Researcher: The target is a DUF1330 domain-containing protein from an Acidimicrobiaceae bacterium.

Its sequence is: MVAVYFVIVDSEINDPEGLESVSDSLAEMVRAHGGKYLIRGGPIEPKGGDLAVNRMAVVEFESMDQVTALFEVDAFVELREQRSRLADTSAFVVEGV

The starting minibinder is: SEQEEFDRRLVASLAKSIEAAKREGDKETARSFQLVLGKLMEENPGIAQAAIEYMLEEAAREQ

This is the structural model for those sequences.
């Protein structure tokens, strides 16, 4: 069984307080679908390169099926749309080793 | 307004998710999404108003 990681990277944050509020609601939905936060907004020490990362989260799921189920929840998608207005965000899902 | 329409859509989506979780016997998911809705209502008067409107419309439909 291969773990799956949902990764969120915020490069420009337009509304820090709003971002945290909507992110709290999203985190509740993530946890209800079996997601475990390994990283959530911790301090970032740059080690080089041009990637601008102001906030990062990493969520571990036991399977891609859990991720698929979460992304099919309309409320989750809609809150992610709201979140996208508060920061410039890149997100992706990747299988682990 | 665009914000009012968004608020109504979000409330409807949350309510549908809660109802689906209850039908599937998934009490943990239902409770978790109920907490999300409650917090949003506390923080956002527009969402609170949309939630009241949703509940009234559902009550009328069940008659």

Modeller: Every structure and outcome here reflects how a prediction model sees the interface, and none is a laboratory measurement.

Researcher: How does the binder fare with Arg9Met/Phe33Met/Glu43Ile?

Modeller: That mutant is predicted to be deleterious. In the starting binder, Arg9 on helix 1 forms salt bridges with target Glu78 and Glu81. On helix 2, Phe33 rests against target Met29, His33 and Val73, and Glu43 hydrogen-bonds to target Ser21. The replacements remove two charges and an aromatic ring, but the mutant has no reliable placement, and no single substitution can be blamed.

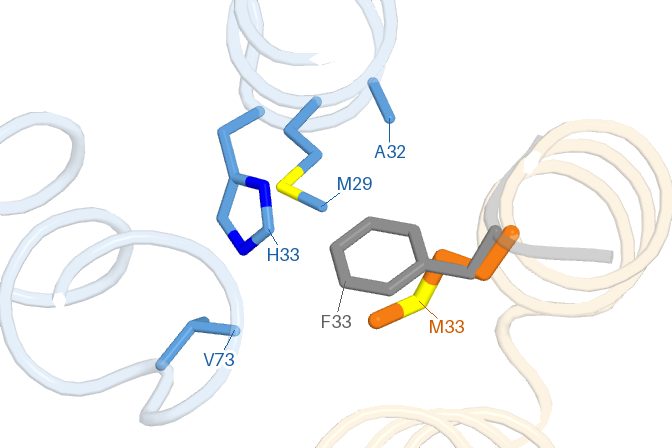
Phe33Met overlaid on the earlier pose, with the old side chain in gray, the new one in orange, and target Met29, Ala32, His33 and Val73 in blue. Each close-up shows one of several predicted models, with close polar atoms joined by dashes; the description keeps to bonds found in a majority of the models.

Researcher: What about Ser32Val, on helix 2?

Modeller: It gives a poorer predicted binder than the start. Binder Ser32 lies against target Glu28 and hydrogen-bonds to it. Valine has no hydroxyl for that bond, which may matter in this background, although the mutant's own contacts are uncertain.

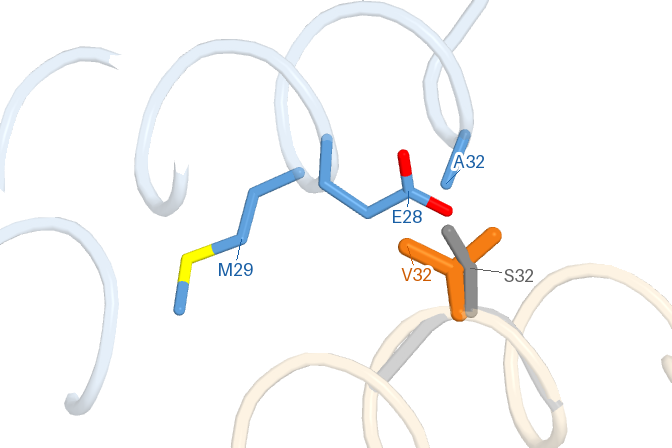
Ser32Val overlaid on the earlier pose, near target Glu28, Met29 and Ala32.

Researcher: And Ser32Gln?

Modeller: This is also predicted to be harmful. Glutamine can donate a hydrogen bond, but it is longer and more flexible than serine, so it may not meet target Glu28 in the same way. Without a dependable pose, that remains an inference.

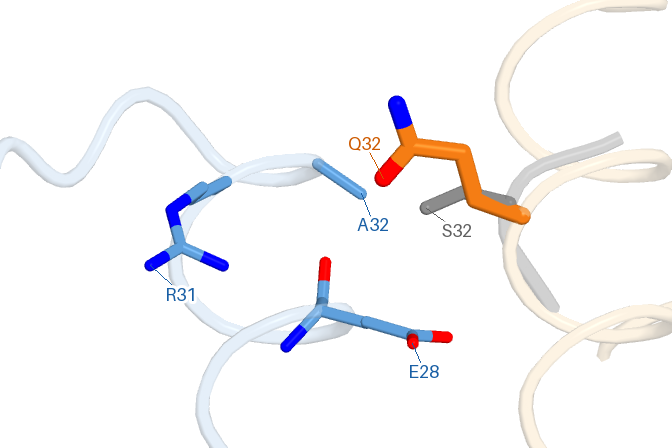
Ser32Gln with target Glu28, Arg31 and Ala32.

Researcher: What does Ser13Gly/Val36Tyr/Glu43Asp do?

Modeller: The combination is predicted to be damaging. Binder Ser13, on helix 1, sits against target Asp74 and Ala75 and hydrogen-bonds to Glu78, while binder Val36, on helix 2, contacts target Ser25 and Glu28. Glycine could loosen the helix, tyrosine could crowd the interface, and aspartate could fall short of target Ser21. The predicted complex is too uncertain to distinguish these possibilities.

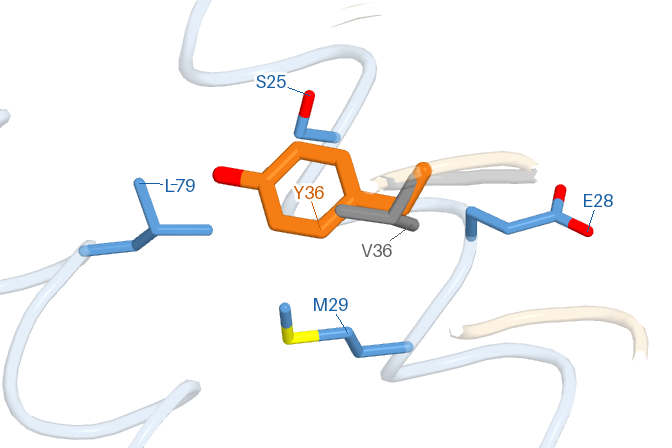
Val36Tyr superimposed on the earlier pose, with target Ser25, Glu28, Met29 and Leu79.

Researcher: How does Phe33Lys compare with the start?

Modeller: It is a poorer predicted binder, with no well-defined docking. Lysine would bring a charge to where the ring covers target Met29, His33 and Val73, a largely nonpolar patch that probably offers little compensation for burying it.

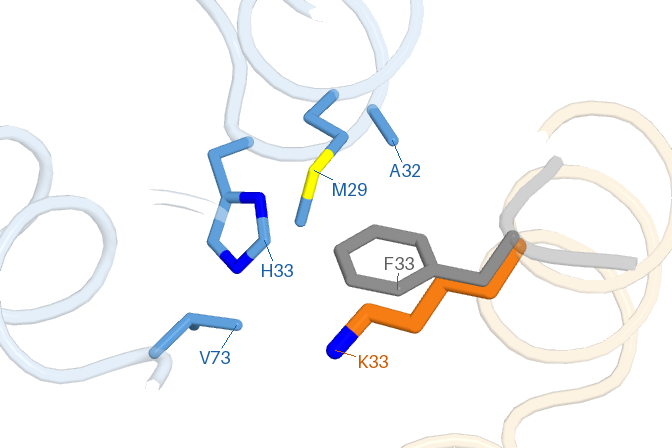
Phe33Lys with target Met29, Ala32, His33 and Val73.

Researcher: What happens with Ser13Gly alone?

Modeller: On its own it is predicted to be deleterious. The new arrangement is unclear, but glycine has no side chain to lay against target Asp74 and Ala75 or to bond with Glu78. It also tends to destabilize helices, so the cost could involve both packing and folding.

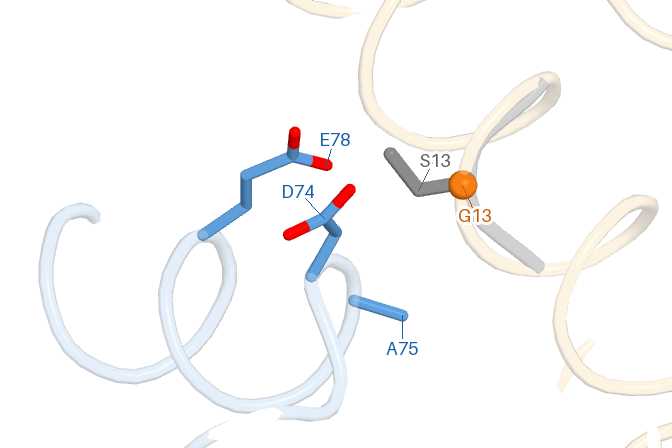
Ser13Gly overlaid on the earlier pose, beside target Asp74, Ala75 and Glu78.

Researcher: And Ser17Phe, one turn further along helix 1?

Modeller: That substitution is predicted to be harmful. Binder Ser17 only grazes target Val73, so there is little direct contact to lose. The large ring may simply lack room, though the mutant cannot be placed well enough to tell.

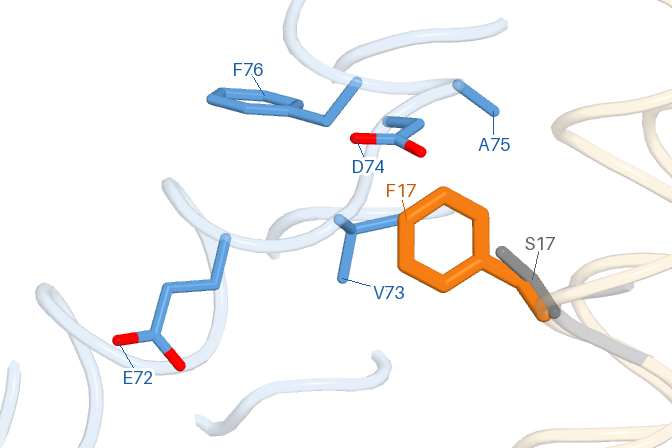
Ser17Phe superimposed on the earlier pose, near target Val73, Asp74, Ala75 and Phe76.

Researcher: What is the outcome for Phe33Ile?

Modeller: It is predicted to be damaging, and the start remains the running best. Isoleucine is hydrophobic, but it is shorter than phenylalanine and branches near the backbone. No trustworthy pose emerges, so I can only infer that covering target Met29, His33 and Val73 depends on shape as well as hydrophobicity.

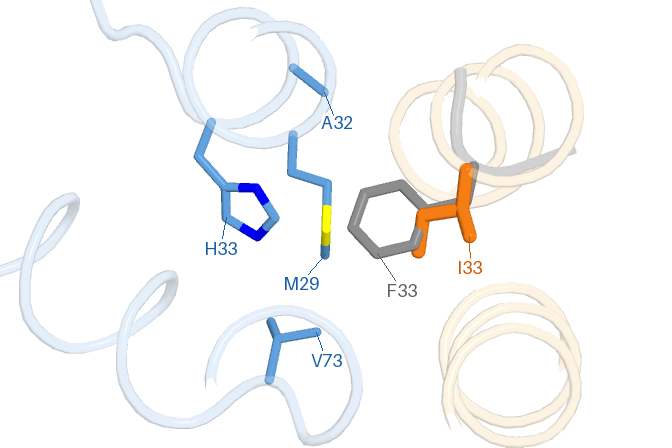
Phe33Ile with target Met29, Ala32, His33 and Val73.

Researcher: What about Phe6Leu, early in helix 1?

Modeller: This mutant is a far better predicted binder and becomes the running best. Binder Phe6 lies against target Glu78 and Gln82, whereas Leu6 meets target Glu81 and Arg85 and has a backbone hydrogen bond with Gln82. Nearby, binder Gln3 gains hydrogen bonds to target Gln82 and Arg85, and binder Asp7 gains one to Gln82. The smaller side chain may let this end of the helix settle where its polar neighbours can reach partners.

There are losses too: binder Ser13 gives up its bond to target Glu78, and binder Phe33 and Val36 ease away from target His33 and Ser25, respectively.

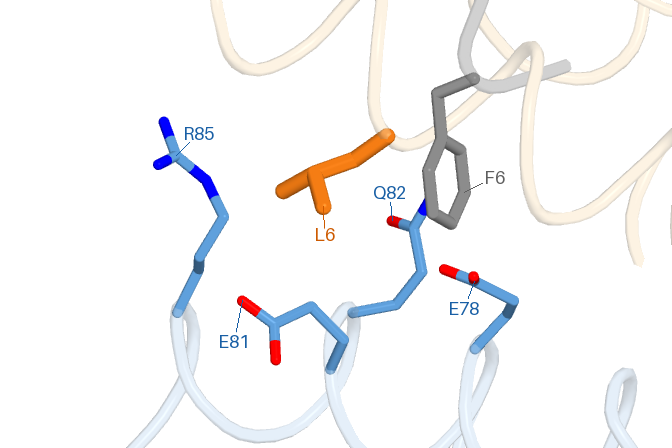
Phe6Leu with target Glu78, Glu81, Gln82 and Arg85.

Researcher: With Leu6 carried forward, what does Ser32Val do?

Modeller: Here it is predicted to be strongly deleterious. Binder Ser32 still hydrogen-bonds to target Glu28 in the running best, and with valine the docking becomes uncertain. That bond may help position helix 2 in this version of the binder.

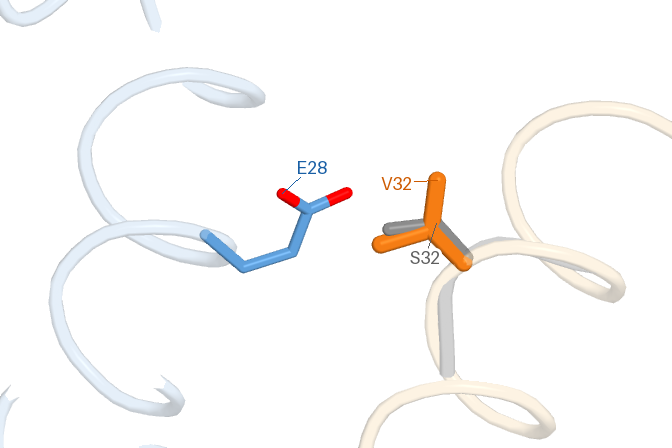
Ser32Val overlaid on the earlier pose, beside target Glu28.

Researcher: And Ser32Lys on the same background?

Modeller: It makes a much poorer predicted binder. Lysine might be expected to pair with target Glu28, but no salt bridge appears. The serine's hydrogen bond is gone, and the lysine merely brushes target Ala32. Having an opposite charge nearby does not ensure that a pair forms.

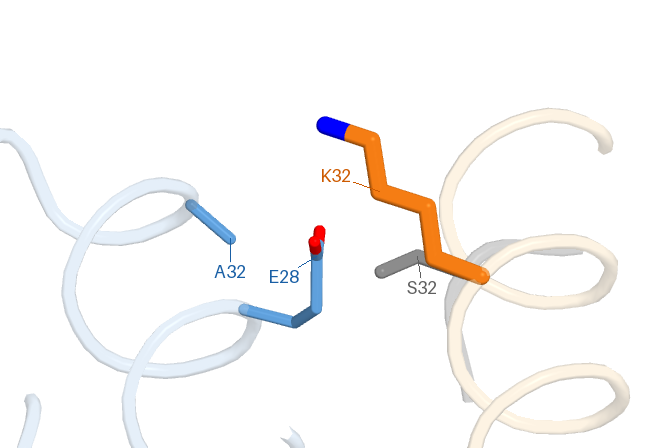
Ser32Lys with target Glu28 and Ala32.

Researcher: How does Phe33Val fare?

Modeller: It is predicted to be very harmful. Valine keeps the contact with target Met29, but helix 1 loses the hydrogen bonds from Gln3 and Asp7, and binder Arg9 comes close to the like-charged target Arg85. Binder Ser13 gains contact with target Glu78 and binder Ser17 bonds to the backbone of target Ala75, apparently without compensating. This suggests that shrinking one side chain shifts the whole binder.

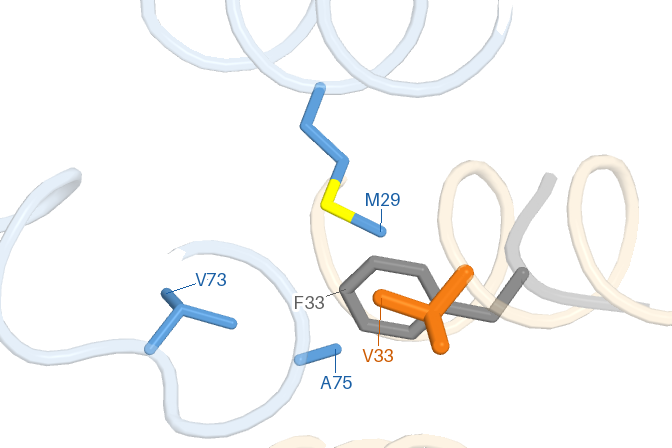
Phe33Val with target Met29, Val73 and Ala75.

Researcher: What about Asp7His/Arg9Lys/Leu14Ile, all on helix 1?

Modeller: Together they are predicted to be severely damaging. In the running best, Asp7 bonds to target Gln82, Arg9 forms a salt bridge with target Glu78, and Leu14 rests on target Ala75. Two substitutions are conservative, yet all three alter the shape of a contacting side chain. The mutant lacks a credible pose, and their effects cannot be separated here.

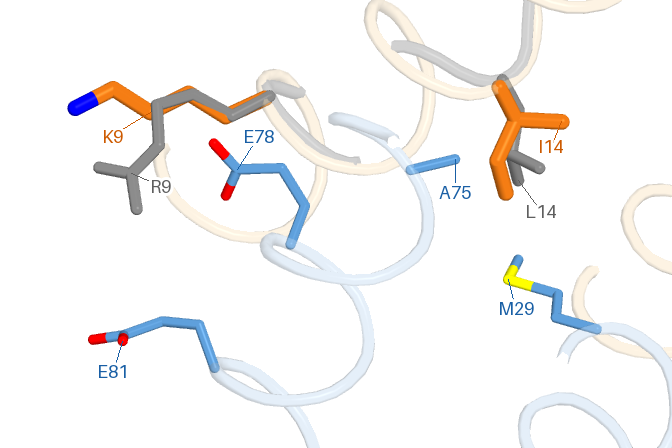
Arg9Lys/Leu14Ile superimposed on the earlier pose, with target Met29, Ala75, Glu78 and Glu81.

Researcher: And Leu40Tyr, on helix 2?

Modeller: The result is a far poorer predicted binder. Binder Leu40 nestles against target Ser25 and Leu79. A longer, rigid ring with a polar tip probably fits that space badly, though where this mutant sits is unresolved.

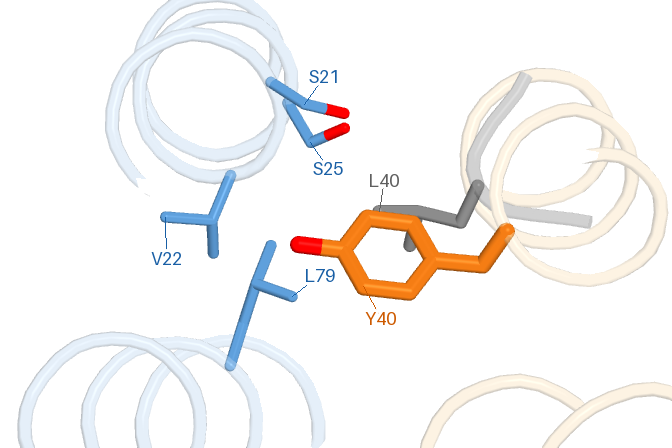
Leu40Tyr with target Ser21, Val22, Ser25 and Leu79.

Researcher: What does Thr29Ile do, earlier on that helix?

Modeller: It is predicted to be beneficial, and it joins Leu6 in the running best. Binder Thr29 has no consistent target contact, while isoleucine lightly touches target Ala32 and His33. Its neighbours gain more: binder Ser32 now leans on target Glu28, and binder Phe33 on target His33 and Ala75. Replacing a hydroxyl with hydrocarbon may help seat this edge of the nonpolar patch.

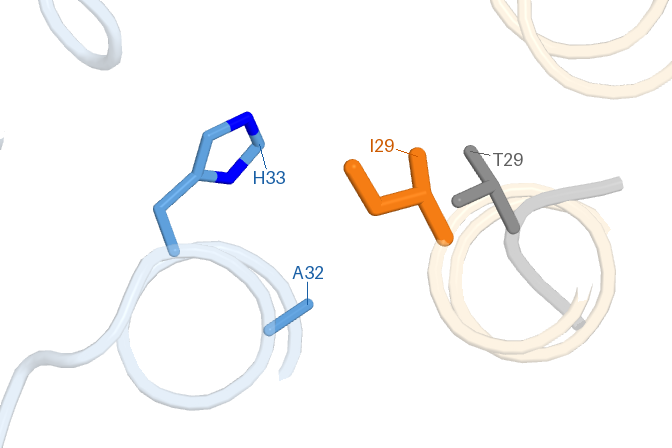
Thr29Ile with target Ala32 and His33.

Researcher: With Leu6 and Ile29 in place, how does Ser13Gly fare?

Modeller: It is predicted to be highly deleterious. The serine sits firmly against target Asp74 and Ala75, which glycine hardly reaches, and contact between binder Val36 and target Ser25 is also missing. The serine's bond to target Glu78 is already absent from the running best, so lost packing or a more flexible helix is the likelier explanation.

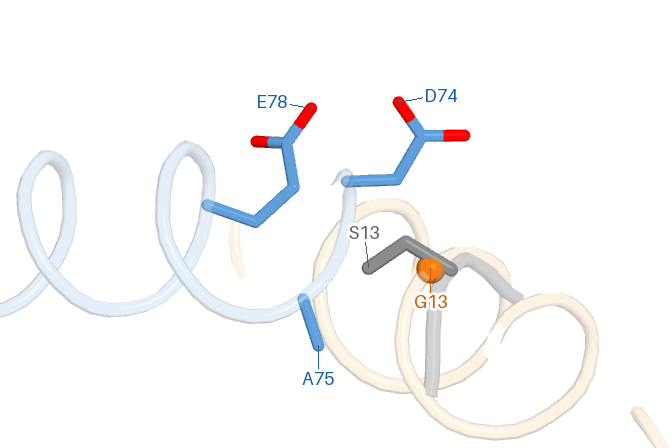
Ser13Gly with target Asp74, Ala75 and Glu78.

Researcher: What about Ser13Ala/Ser32Val/Phe33Tyr?

Modeller: This combination is predicted to be advantageous, and all three substitutions enter the running best. Binder Ala13 preserves the contacts with target Asp74 and Ala75, and alanine generally suits a helix. Binder Tyr33 keeps a ring against target Met29, Val73 and Ala75 while adding a hydrogen bond to His33. Binder Val32 gives up the hydrogen bond to target Glu28 but lies against both that residue and target Ala32. Binder Ile29 also closes on Ala32, while binder Val36 loses touch with Glu28.

Ser32Val alone is predicted to be harmful in both earlier backgrounds. Its new neighbours, Ile29 and Tyr33, may provide a setting that suits valine, or the other substitutions may outweigh its cost. None of the three can be credited individually.

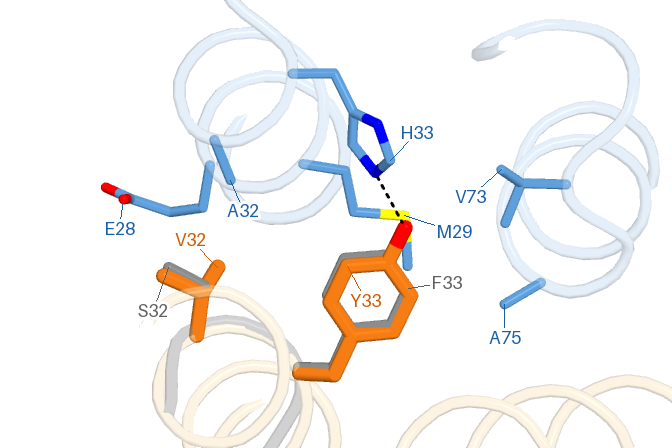
Ser32Val/Phe33Tyr with target Glu28, Met29, Ala32, His33, Val73 and Ala75.

Researcher: How does Lys16Arg/Leu35Arg/Gly38Arg compare with that design?

Modeller: It is predicted to be neutral and is not carried forward. None of the original residues contacts the target steadily. Arg16 on helix 1 forms a salt bridge with target Asp74, and Arg35 on helix 2 forms one with target Glu28, while Arg38 finds no regular partner. Other contacts are reshuffled: binder Ala13 moves from target Ala75 to Glu78, for example, and binder Ile29 leaves target Ala32 and His33. Salt bridges near solvent often contribute little, and the lost packing may cancel any gain.

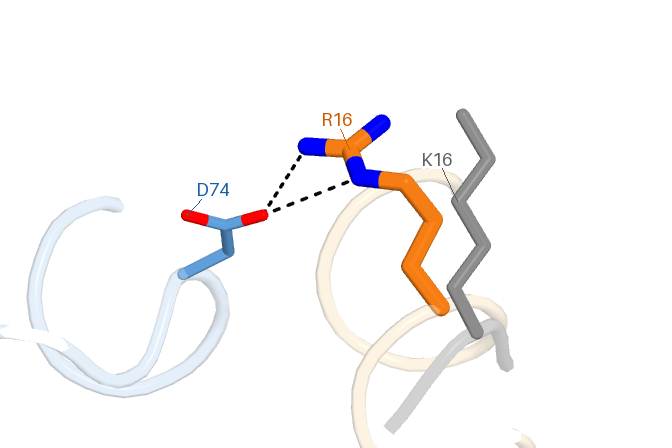
Lys16Arg with target Asp74.

Researcher: And Asp7His by itself?

Modeller: That mutant is a much poorer predicted binder. Binder Asp7 hydrogen-bonds to target Gln82, and the bulkier, mostly uncharged histidine may be unable to reproduce that geometry, although there is no reliable pose to confirm it. This substitution could account for the outcome of Asp7His/Arg9Lys/Leu14Ile, but that does not show the other two are harmless.

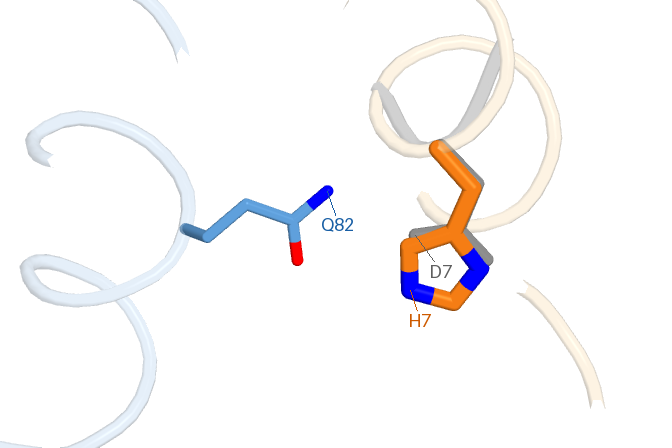
Asp7His overlaid on the earlier pose, beside target Gln82.

Researcher: Which design is best overall?

Modeller: The one carrying Phe6Leu/Ser13Ala/Thr29Ile/Ser32Val/Phe33Tyr. It is a far better predicted binder than the start, and its interface is modelled with confidence.

Its sequence is: SEQEELDRRLVAALAKSIEAAKREGDKEIARVYQLVLGKLMEENPGIAQAAIEYMLEEAAREQ

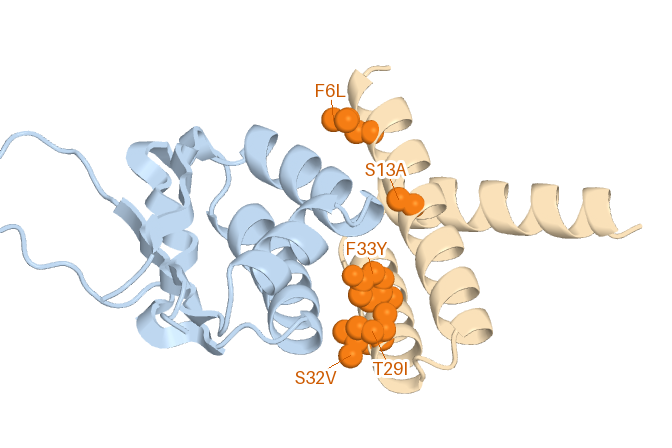
The whole final complex, with the target in pale blue, the binder in pale orange and the side chains that differ from the start as orange spheres.

Researcher: What does this target want from a binder?

Modeller: The predictions favor two helices with closely fitted nonpolar side chains, flanked by polar contacts. On binder helix 1, they prefer leucine to phenylalanine at position 6, with Gln3 and Asp7 hydrogen-bonding to target Gln82. Binder Glu2 and Arg9 pair with target Arg85 and Glu78, respectively. Binder Leu10, a small side chain such as alanine at 13, and Leu14 cover the target helix around Ala75 and Leu79.

On helix 2, they favor isoleucine at 29 beside target Ala32 and His33, and an aromatic ring at 33 over target Met29, Val73 and Ala75, where tyrosine can also bond to His33. At binder position 32, serine is preferred to every single replacement tried, and valine is supported only alongside Ala13, Ile29 and Tyr33. Binder Val36 and Leu40 supply aliphatic contacts at target Ser25, and binder Glu43 bonds to target Ser21.

In the binder, the predictions argue against histidine at 7, glycine at 13, phenylalanine at 17, glutamine or lysine at 32, a nonaromatic side chain at 33 and tyrosine at 40. Extra arginines around the rim bring no predicted net gain, even where they form salt bridges.